# Mutating an antibody Fv against a DUF4878 domain-containing protein

The target is a DUF4878 domain-containing protein from Bacteroidales.

Target sequence: MTRPTILTWLLSVCMSISVTTSCGTDTQANKEQSKPLPPLITKEQIKEIYSLYIQKDYAAYADEMLSCDDKPESYKRQIAILLEQHATEHAEEEGNVTGFEVNTIKPQANGQAAEVYLNITYANGNTEEIQLLFIHDGLRWRLR

Starting Fv, with heavy (HC) and light (LC) chains each numbered sequentially: VH: QVQLQESGAEVMKPGASVKISCKATGYTSTYLVIEWMKQRPGGGLEYIGEIEIKFGLAYYNEKFKGKATFTADTSSNTAYMQLSSLTSEDSAVYYCARGDFGFDYWGQGTTLTVSS VL: DIELTQSPATLSVTPGDSVSLSCRASQSILALLHWYQQKSHEPPRLLIKYATELHSGIPSRFSGSGSGTDFTLSINSVETEDFGMYFCGQTLDKPLTFGGGTKLEIK

Here is the predicted structure of the unmutated complex.
């Protein structure tokens, strides 16, 4: 699952996506009719992103990270190497990850961001709770 | 409740080096990023950089490359910042903070005085 | 680097007044703008995170608004304990940056 890297934070650049725009019916200057435009991140979306780390696709995982946008490929390779080193060292202590569950999705910034809590289960039976931050960049949810 | 405890105030001579610590307690996750800030008397906050304690991944503001060096000790959840080749321009209060969630936790500050 | 420009530099008010402090970013920072209060010889204290989210333990007279480039901190009915420095800070991109501050002082 490789996605093209898209432009910088400085420019709100729409990804070139084929197509299906829902034409908004009415956006009036009324209050309250429209909620924050993006739906909150779902458990399925969180699992899709975090599974890249679990599947050891660290390059793809780094592409989901907001902080890697507009960085050279050499920087992204360094991040991927460090992620791999950490995962390998952790697996030597606890064993590989055998499962993870999304516990809590806590909306932030009127639904533009989400604090997410995951429970990770390791082969030795130990568990760990980790905290992730996702933010919507106007096109999709990004790992912060 | 998460707390960040910094090491005590330092008085140093020009040309020396100093190492400031930031210990995190009350934290249940092993994943922690510590940001470091500088504040001169009467001045604003300057971001020096950060370190992720578990991975050892560090980022430095270009302005502070060669001045600051970050290390960490995962077993004690402690981040360290070393400042080298001290000058009077390094006299400031140095804060550590957790910034990924809006700088919601701050250390108490470490005052560094560099004087002859 | 993303510059944050705070205005005014100083705001002189009488307790009971309502005030607004401005923070403008040199480029969009989405909602990753946070507001801090700092009193003499203390670390900054988080007031508002993610532009609009009141931090735990902060009085409801504080509120935040804005997104993108223009942000506002509002204090409804200033109390004597509110005098001090106010900073905005962004966590979108590195280097992380702070505004120069607004001093809120008694008139």
């Amino acid at each position: 699952m490789t996605r093209p890297t898209i432009l910088t934070w400085l420019l709100s650049v729409c990804m070139s996506i084929s197509v299906t725009t829902s034409c908004g019916t009415d956006t009036q200057a009324n209050k309250e009719q429209s909620k924050p435009l993006p739906p909150l991140i779902t458990k399925e979306q969180i699992k899709e992103i975090y599974s890249l780390y679990i599947q050891k696709d660290y390059a793809a995982y780094a592409d989901e990270m907001l902080s890697c946008d507009d960085k050279p490929e050499s920087y992204k390779r360094q991040i991927a190497i460090l992620l791999e080193q950490h995962a390998t060292e952790h697996a030597e202590e606890e064993g590989n990850v055998t499962g993870f569950e999304v516990n809590t999705i806590k909306p932030q910034a009127n639904g533009q961001a989400a604090e997410v809590y995951l429970n990770i289960t390791y082969a030795n039976g130990n568990t760990e709770e980790i905290q992730l931050l996702f933010i919507h960049d106007g096109l999709r949810w990004r790992l912060r | 409740q998460v707390q960040l405890q910094e090491s005590g105030a330092e008085v140093m001579k020009p040309g020396a080096s100093v190492k400031i610590s930031c210990k995190a307690t009350g934290y249940t996750s092993t994943y922690l990023v510590i940001e470091w800030m500088k504040q001169r008397p009467g001045g604003g906050l300057e971001y020096i950089g950060e370190i992720e304690i578990k991975f050892g991944l560090a980022y430095y503001n270009e302005k502070f490359k060669g001045k600051a060096t970050f290390t960490a000790d995962t077993s004690s959840n402690t981040a360290y910042m070393q400042l080298s080749s001290l000058t009077s321009e390094d006299s400031a209060v140095y804060y550590c903070a957790r910034g990924d969630f809006g700088f919601d936790y701050w250390g108490q500050g470490t005052t560094l005085t560099v004087s002859s | 680097d993303i510059e944050l420009t705070q205005s005014p530099a100083t705001l002189s008010v009488t307790p009971g007044d309502s005030v607004s402090l401005s923070c403008r970013a040199s480029q969009s920072i989405l909602a990753l703008l946070h507001w801090y209060q700092q009193k003499s010889h203390e670390p900054p204290r988080l007031l508002i995170k993610y532009a609009t989210e009141l931090h735990s333990g902060i009085p409801s007279r504080f509120s935040g608004s804005g997104s993108g480039t223009d942000f506002t901190l509002s204090i409804n009915s200033v109390e004597t304990e509110d005098f001090g420095m106010y900073f905005c800070g962004q966590t979108l991109d590195k280097p992380l940056t702070f505004g120069g501050g607004t001093k809120l002082e008694i008139k």

All structures and binding changes here are computed predictions, not experimental observations.

## 1. HC p.Leu57Tyr and LC p.Leu96Phe

Predicted binding after these mutations is stronger than at the start. In CDR-H2, HC Leu57 rests against target Leu82. Tyrosine keeps that contact in a shifted pose, reaches target His86 and hydrogen-bonds to target Glu89. In CDR-L3, LC Leu96 has no stable partner, whereas phenylalanine lies against target Arg144.

Aromatic rings pair well with flat histidine and arginine side chains, so either mutation could account for the gain. Both are carried forward as the working design.

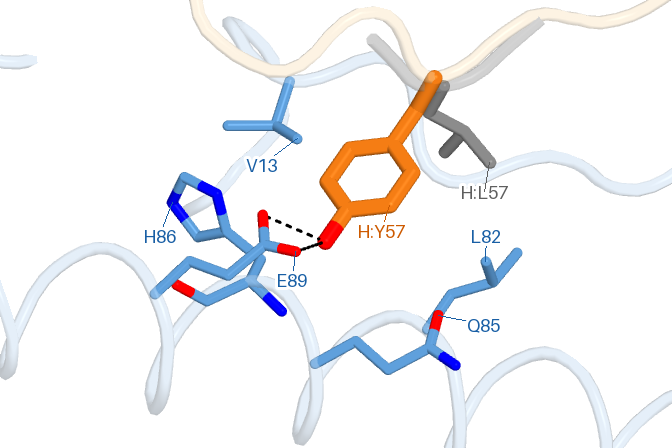
HC p.Leu57Tyr near target Leu82, His86 and Glu89, with the old binder laid onto the new pose, the old side chain gray, the new one orange and target residues blue. These views use one predicted model apiece and draw its polar contacts as dashes; the discussion ignores those that don't recur across predictions.

## 2. LC p.Leu30Val and LC p.Lys94Ser

This change is predicted to be roughly neutral for binding. In CDR-L1, LC Leu30 touches target Leu66, Ile135 and Asp137, while the shorter valine meets target Gln112 and Ile135. In CDR-L3, LC Ser94 settles against target Cys14, which the lysine only grazes.

As the pose moves, the HC gains contacts with target Trp9 and Arg144, but LC Lys49 loses its salt bridge to target Glu115. Gains and losses may cancel. The working design is unchanged.

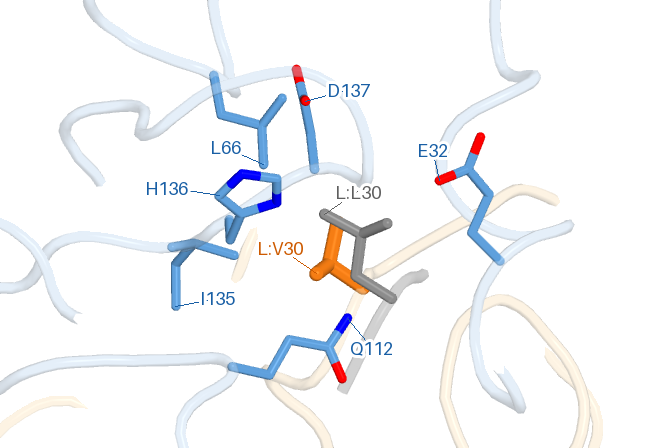
LC p.Leu30Val with target Leu66, Gln112, Ile135 and Asp137.

## 3. HC p.Phe55Leu and HC p.Tyr57Arg

For this mutant, the computed result is a loss of binding relative to the working design. HC Phe55, in CDR-H2, lies along a target helix at His86, Glu89, His90 and Glu93, but leucine only brushes target His86. HC Arg57 forms a salt bridge with target Glu89 while giving up the tyrosine's packing.

The new charge pair apparently cannot make up for the reduced cover of the helix. Neither mutation is kept.

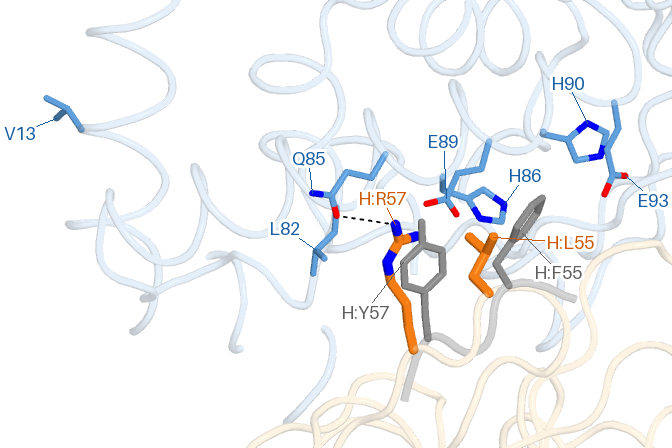
HC p.Tyr57Arg and HC p.Phe55Leu with target His86, Glu89, His90 and Glu93.

## 4. HC p.Phe101His and LC p.Phe96Asp

This mutant underperforms the working design in modelled binding. In CDR-H3, HC Phe101 sits against target Glu115 and Gln131, whereas histidine meets target Leu133 instead. LC Asp96 loses the phenylalanine's contact with target Arg144 and forms no salt bridge, despite its complementary charge.

Smaller, more polar side chains may fill this region less well, and new HC contacts with target Arg3 and Trp9 do not rescue the mutant. Both mutations are dropped.

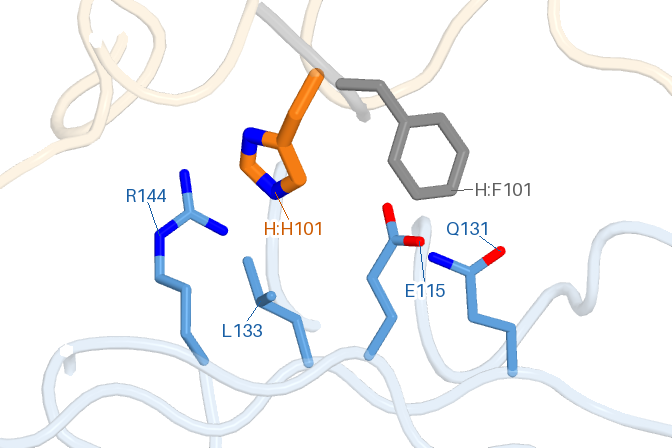
HC p.Phe101His with target Glu115, Gln131, Leu133 and Arg144.

## 5. HC p.Phe55Tyr and LC p.Ser28Val

Predicted recognition of the target is poorer in this mutant. HC Tyr55 retains target His86 and Glu89 but lets go of target His90 and Glu93. LC position 28, in CDR-L1, makes no lasting contact as either residue. The pose also shifts, bringing the HC against target Trp9 and parting HC Phe101 from target Glu115.

The added hydroxyl may fit the helix poorly, though an indirect effect of the valine is possible. The working design stands.

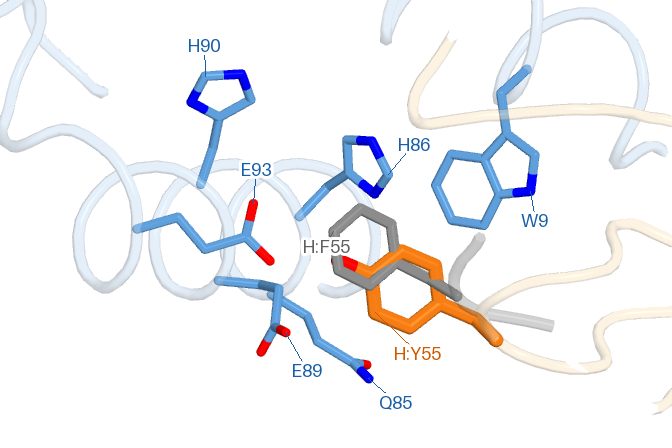
HC p.Phe55Tyr with target Trp9, His86, Glu89, His90 and Glu93.

## 6. HC p.Val33Tyr and HC p.Phe101Val

Recognition is predicted to be far poorer than in the working design. Beforehand, HC Val33 in CDR-H1 just reaches target Ser12, and HC Phe101 contacts target Glu115 and Gln131. The mutant cannot be placed reliably on the target, so its contacts are unknown. Losing the CDR-H3 ring and crowding CDR-H1 are both plausible causes. Neither mutation is retained.

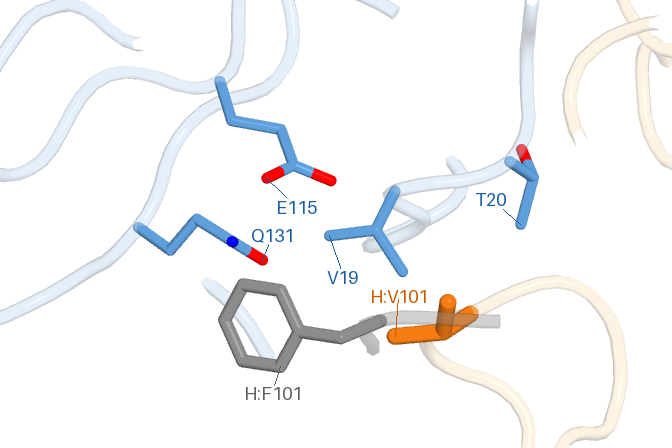
HC p.Phe101Val with target Val19, Thr20, Glu115 and Gln131.

## 7. LC p.Leu32Gln and LC p.Lys94Gln

Computed binding after these mutations is far weaker. In the working design, LC Leu32 in CDR-L1 nestles against target Ile135 and Arg144, while LC Lys94 hardly meets the target. No dependable pose emerges for the mutant. A polar amide probably suits the hydrophobic target Ile135 poorly, although that mutation is not tested alone. The pair is discarded.

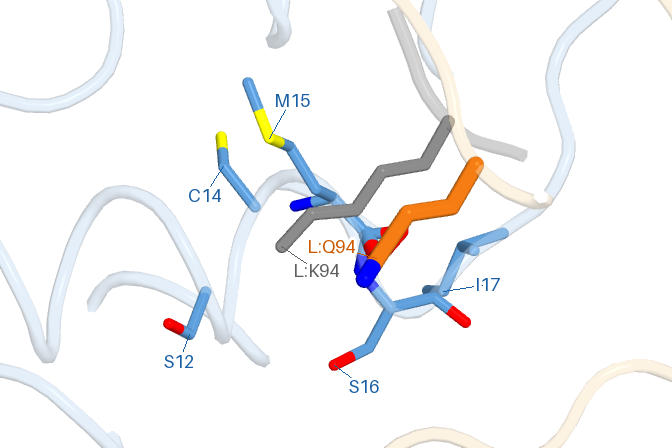
LC p.Lys94Gln with target Ser12, Cys14 and Met15.

## 8. HC p.Ala58Thr and LC p.Ala31Val

This change is predicted to help binding. LC Ala31, in CDR-L1, only skims target Ala109, Gln112 and Ile135. Valine packs against them in an adjusted pose, suggesting that its branched side chain fills spare room. HC position 58, in CDR-H2, has no consistent contact before or after, so any contribution from threonine is unexplained by the contacts. Both mutations join the working design.

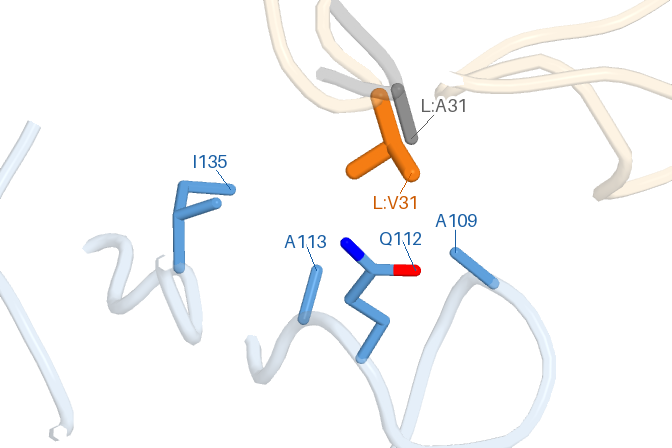
LC p.Ala31Val with target Ala109, Gln112 and Ile135.

## 9. LC p.Leu30Tyr and LC p.Glu53Asp

The modelled result for this mutant is a gain in binding over the working design. LC Tyr30 contacts target Leu66, Ile135 and Asp137, just as leucine does. In CDR-L2, LC Asp53 preserves the hydrogen bond to the backbone of target Ala109 but no longer touches target Gln108. With the pose shifted, HC Phe101 gains target Arg144 and LC Val31 loses target Ile135.

Tyrosine may cover its partly hydrophobic, partly polar patch more fully, but the contacts do not clearly explain the gain. Both mutations are carried forward.

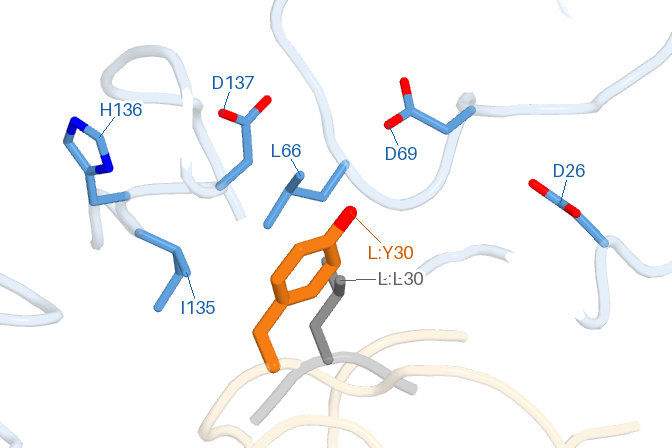
LC p.Leu30Tyr with target Leu66, Ile135 and Asp137.

## 10. LC p.Val31Lys and LC p.Tyr50Glu

This mutant falls far short of the working design in predicted binding. LC Val31 normally touches target Ala109 and Gln112. LC Tyr50, in CDR-L2, lies across target strand residues Gln108, Glu115 and Leu133 and hydrogen-bonds to that glutamate.

The mutant's pose is uncertain. Lysine may be too long for the valine's niche, and the new glutamate could repel target Glu115. Neither mutation is kept.

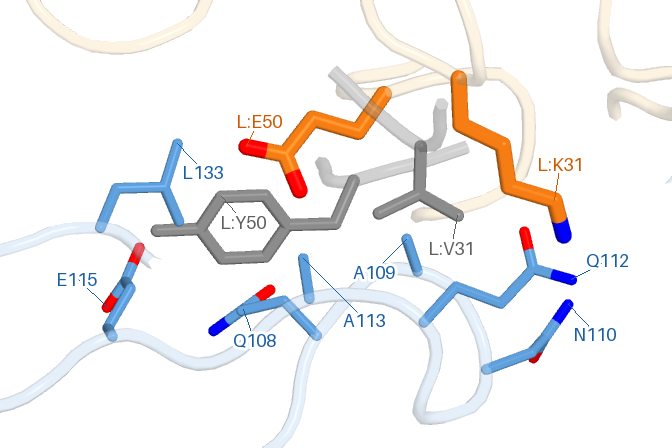
LC p.Tyr50Glu and LC p.Val31Lys with target Ala109, Gln112, Glu115 and Leu133.

## 11. HC p.Tyr57Pro and LC p.Phe96Trp

Predicted recognition stays about the same in this mutant. In the working design, HC Tyr57 rests on target His86 and Glu89, with hydrogen bonds to that glutamate and the backbone of target Arg3. Proline keeps only a glancing contact with target His86. Meanwhile, LC Trp96 presses against target Arg144, which LC Phe96 by now scarcely reaches.

The larger ring may offset the loss, or the tyrosine may matter less than its contacts suggest. The working design is unchanged.

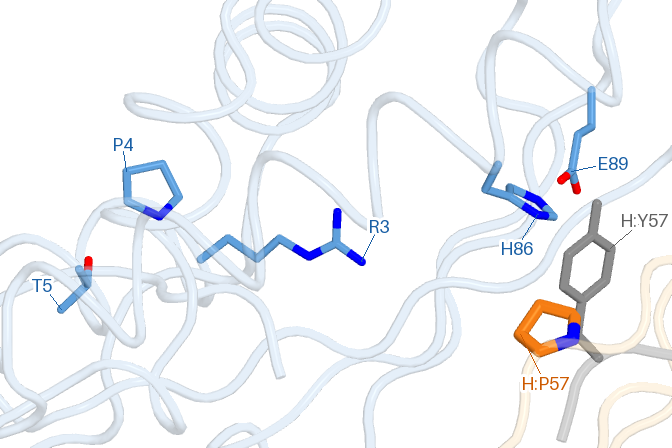
HC p.Tyr57Pro with target Arg3, His86 and Glu89.

## 12. HC p.Phe101Tyr and LC p.Tyr50Glu

Computed recognition is poorer than in the working design. HC Tyr101 keeps target Gln131, Leu133 and Arg144, exchanging target Leu132 for Thr8. LC Glu50 still touches target Leu133, but it loses the tyrosine's hydrogen bond and places a negative charge beside target Glu115.

Trading a hydrogen bond for repulsion is the likelier cause, since the CDR-H3 contacts largely survive. Both mutations are dropped.

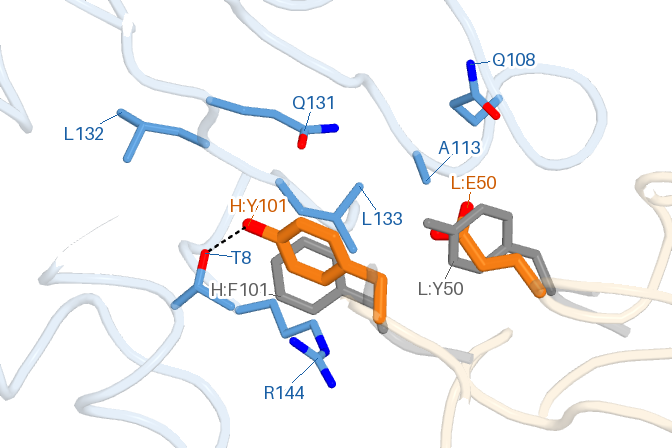
HC p.Phe101Tyr and LC p.Tyr50Glu with target Gln108, Gln131, Leu133 and Arg144.

## 13. HC p.Glu50Arg and LC p.Leu32Trp

Binding after these mutations is expected to be far weaker. HC Glu50, in CDR-H2, has no persistent target contact, while LC Leu32 fits against target Ile135 and Arg144. The mutant yields no trustworthy pose. Tryptophan may be too bulky for the leucine's space, or the charge reversal may disturb neighbouring antibody loops. The working design stands.

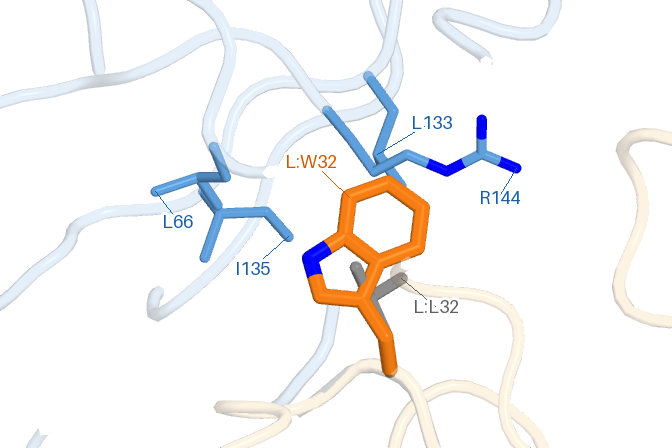
LC p.Leu32Trp, with the mutant laid onto the earlier design's pose, near target Leu66, Leu133, Ile135 and Arg144.

## 14. LC p.Tyr50Arg and LC p.Asp53Ala

This change is predicted to hurt binding severely. It removes the LC Tyr50 ring from the target strands, along with the LC Asp53 carboxylate beside the backbone of target Ala109. Arginine could in principle pair with target Glu115, but the mutant's placement is too uncertain to assign contacts. Opposite charge seems insufficient to replace what CDR-L2 loses. Neither mutation is retained.

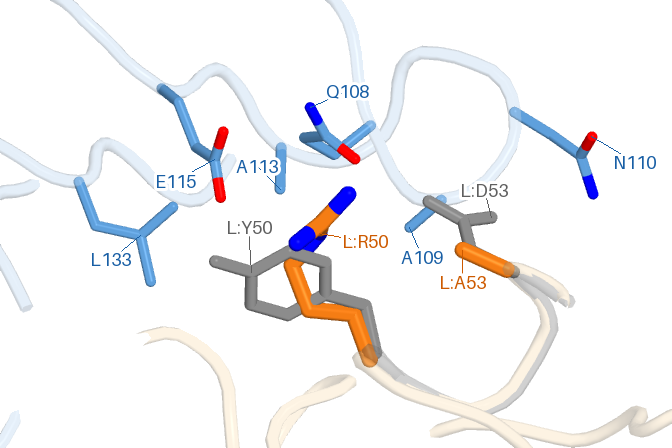
LC p.Tyr50Arg and LC p.Asp53Ala, with the mutant laid onto the earlier design's pose, near target Ala109, Glu115 and Leu133.

## 15. HC p.Glu52Tyr and LC p.Thr52Arg

The predicted result here is a loss of binding relative to the working design. HC Glu52, in CDR-H2, has no stable target partner, and tyrosine merely grazes target Leu10. In CDR-L2, LC Arg52 leans on target Ala109 and Asn110, which threonine only brushes. The pose shifts, but the added contacts do not explain the loss. The pair is discarded.

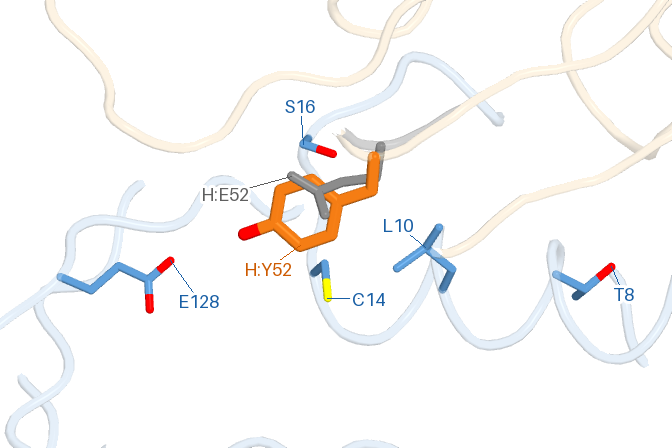
HC p.Glu52Tyr with target Thr8, Leu10 and Cys14.

## The final design

The best design overall is mutant 9, predicted to bind far better than the start and modelled with a confident interface. It carries HC p.Leu57Tyr and p.Ala58Thr, together with LC p.Leu30Tyr, p.Ala31Val, p.Glu53Asp and p.Leu96Phe.

Final sequence: VH: QVQLQESGAEVMKPGASVKISCKATGYTSTYLVIEWMKQRPGGGLEYIGEIEIKFGYTYYNEKFKGKATFTADTSSNTAYMQLSSLTSEDSAVYYCARGDFGFDYWGQGTTLTVSS VL: DIELTQSPATLSVTPGDSVSLSCRASQSIYVLLHWYQQKSHEPPRLLIKYATDLHSGIPSRFSGSGSGTDFTLSINSVETEDFGMYFCGQTLDKPFTFGGGTKLEIK

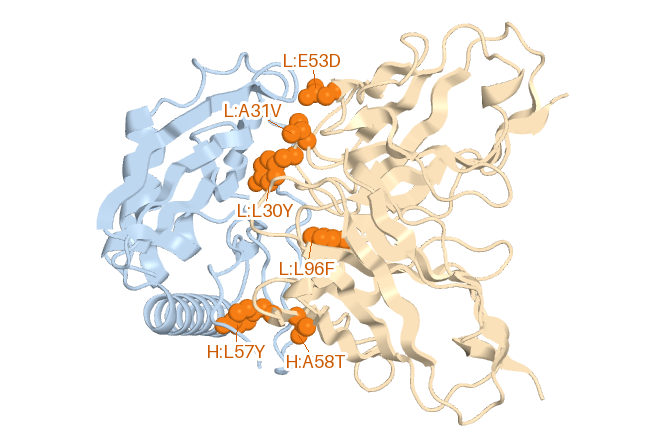
The whole final complex, with the target pale blue, the binder pale orange and side chains that differ from the start as orange spheres.

## What this target wants from a binder

Because the mutations come in pairs, preferences at single positions are inferences. On the target strands, the predictions favor aromatic rings: LC Tyr50 hydrogen-bonded to target Glu115, and HC Phe101 against target Gln131 to Leu133. Around target Ile135 and Gln112, they favor mostly hydrophobic side chains of matched size, namely LC Tyr30, Val31 and Leu32.

At the target helix bearing His86 and His90, they favor HC Phe55 over leucine or tyrosine. HC Tyr57 also suits this helix, though proline is tolerated alongside LC Trp96, and an aromatic at LC position 96 appears to suit target Arg144. Polar contacts complete the modelled interface: LC Lys49 and Asp93 form salt bridges with target Glu115 and Lys71, LC Asp53 bonds to the backbone of target Ala109, and the LC Thr91 backbone bonds to target Arg144.

The predictions disfavor mutants with either charge at LC position 50, a polar or oversized residue at LC position 32, or a replacement for HC Phe55 or Phe101. Extra contacts or a new salt bridge do not by themselves make predicted binding stronger.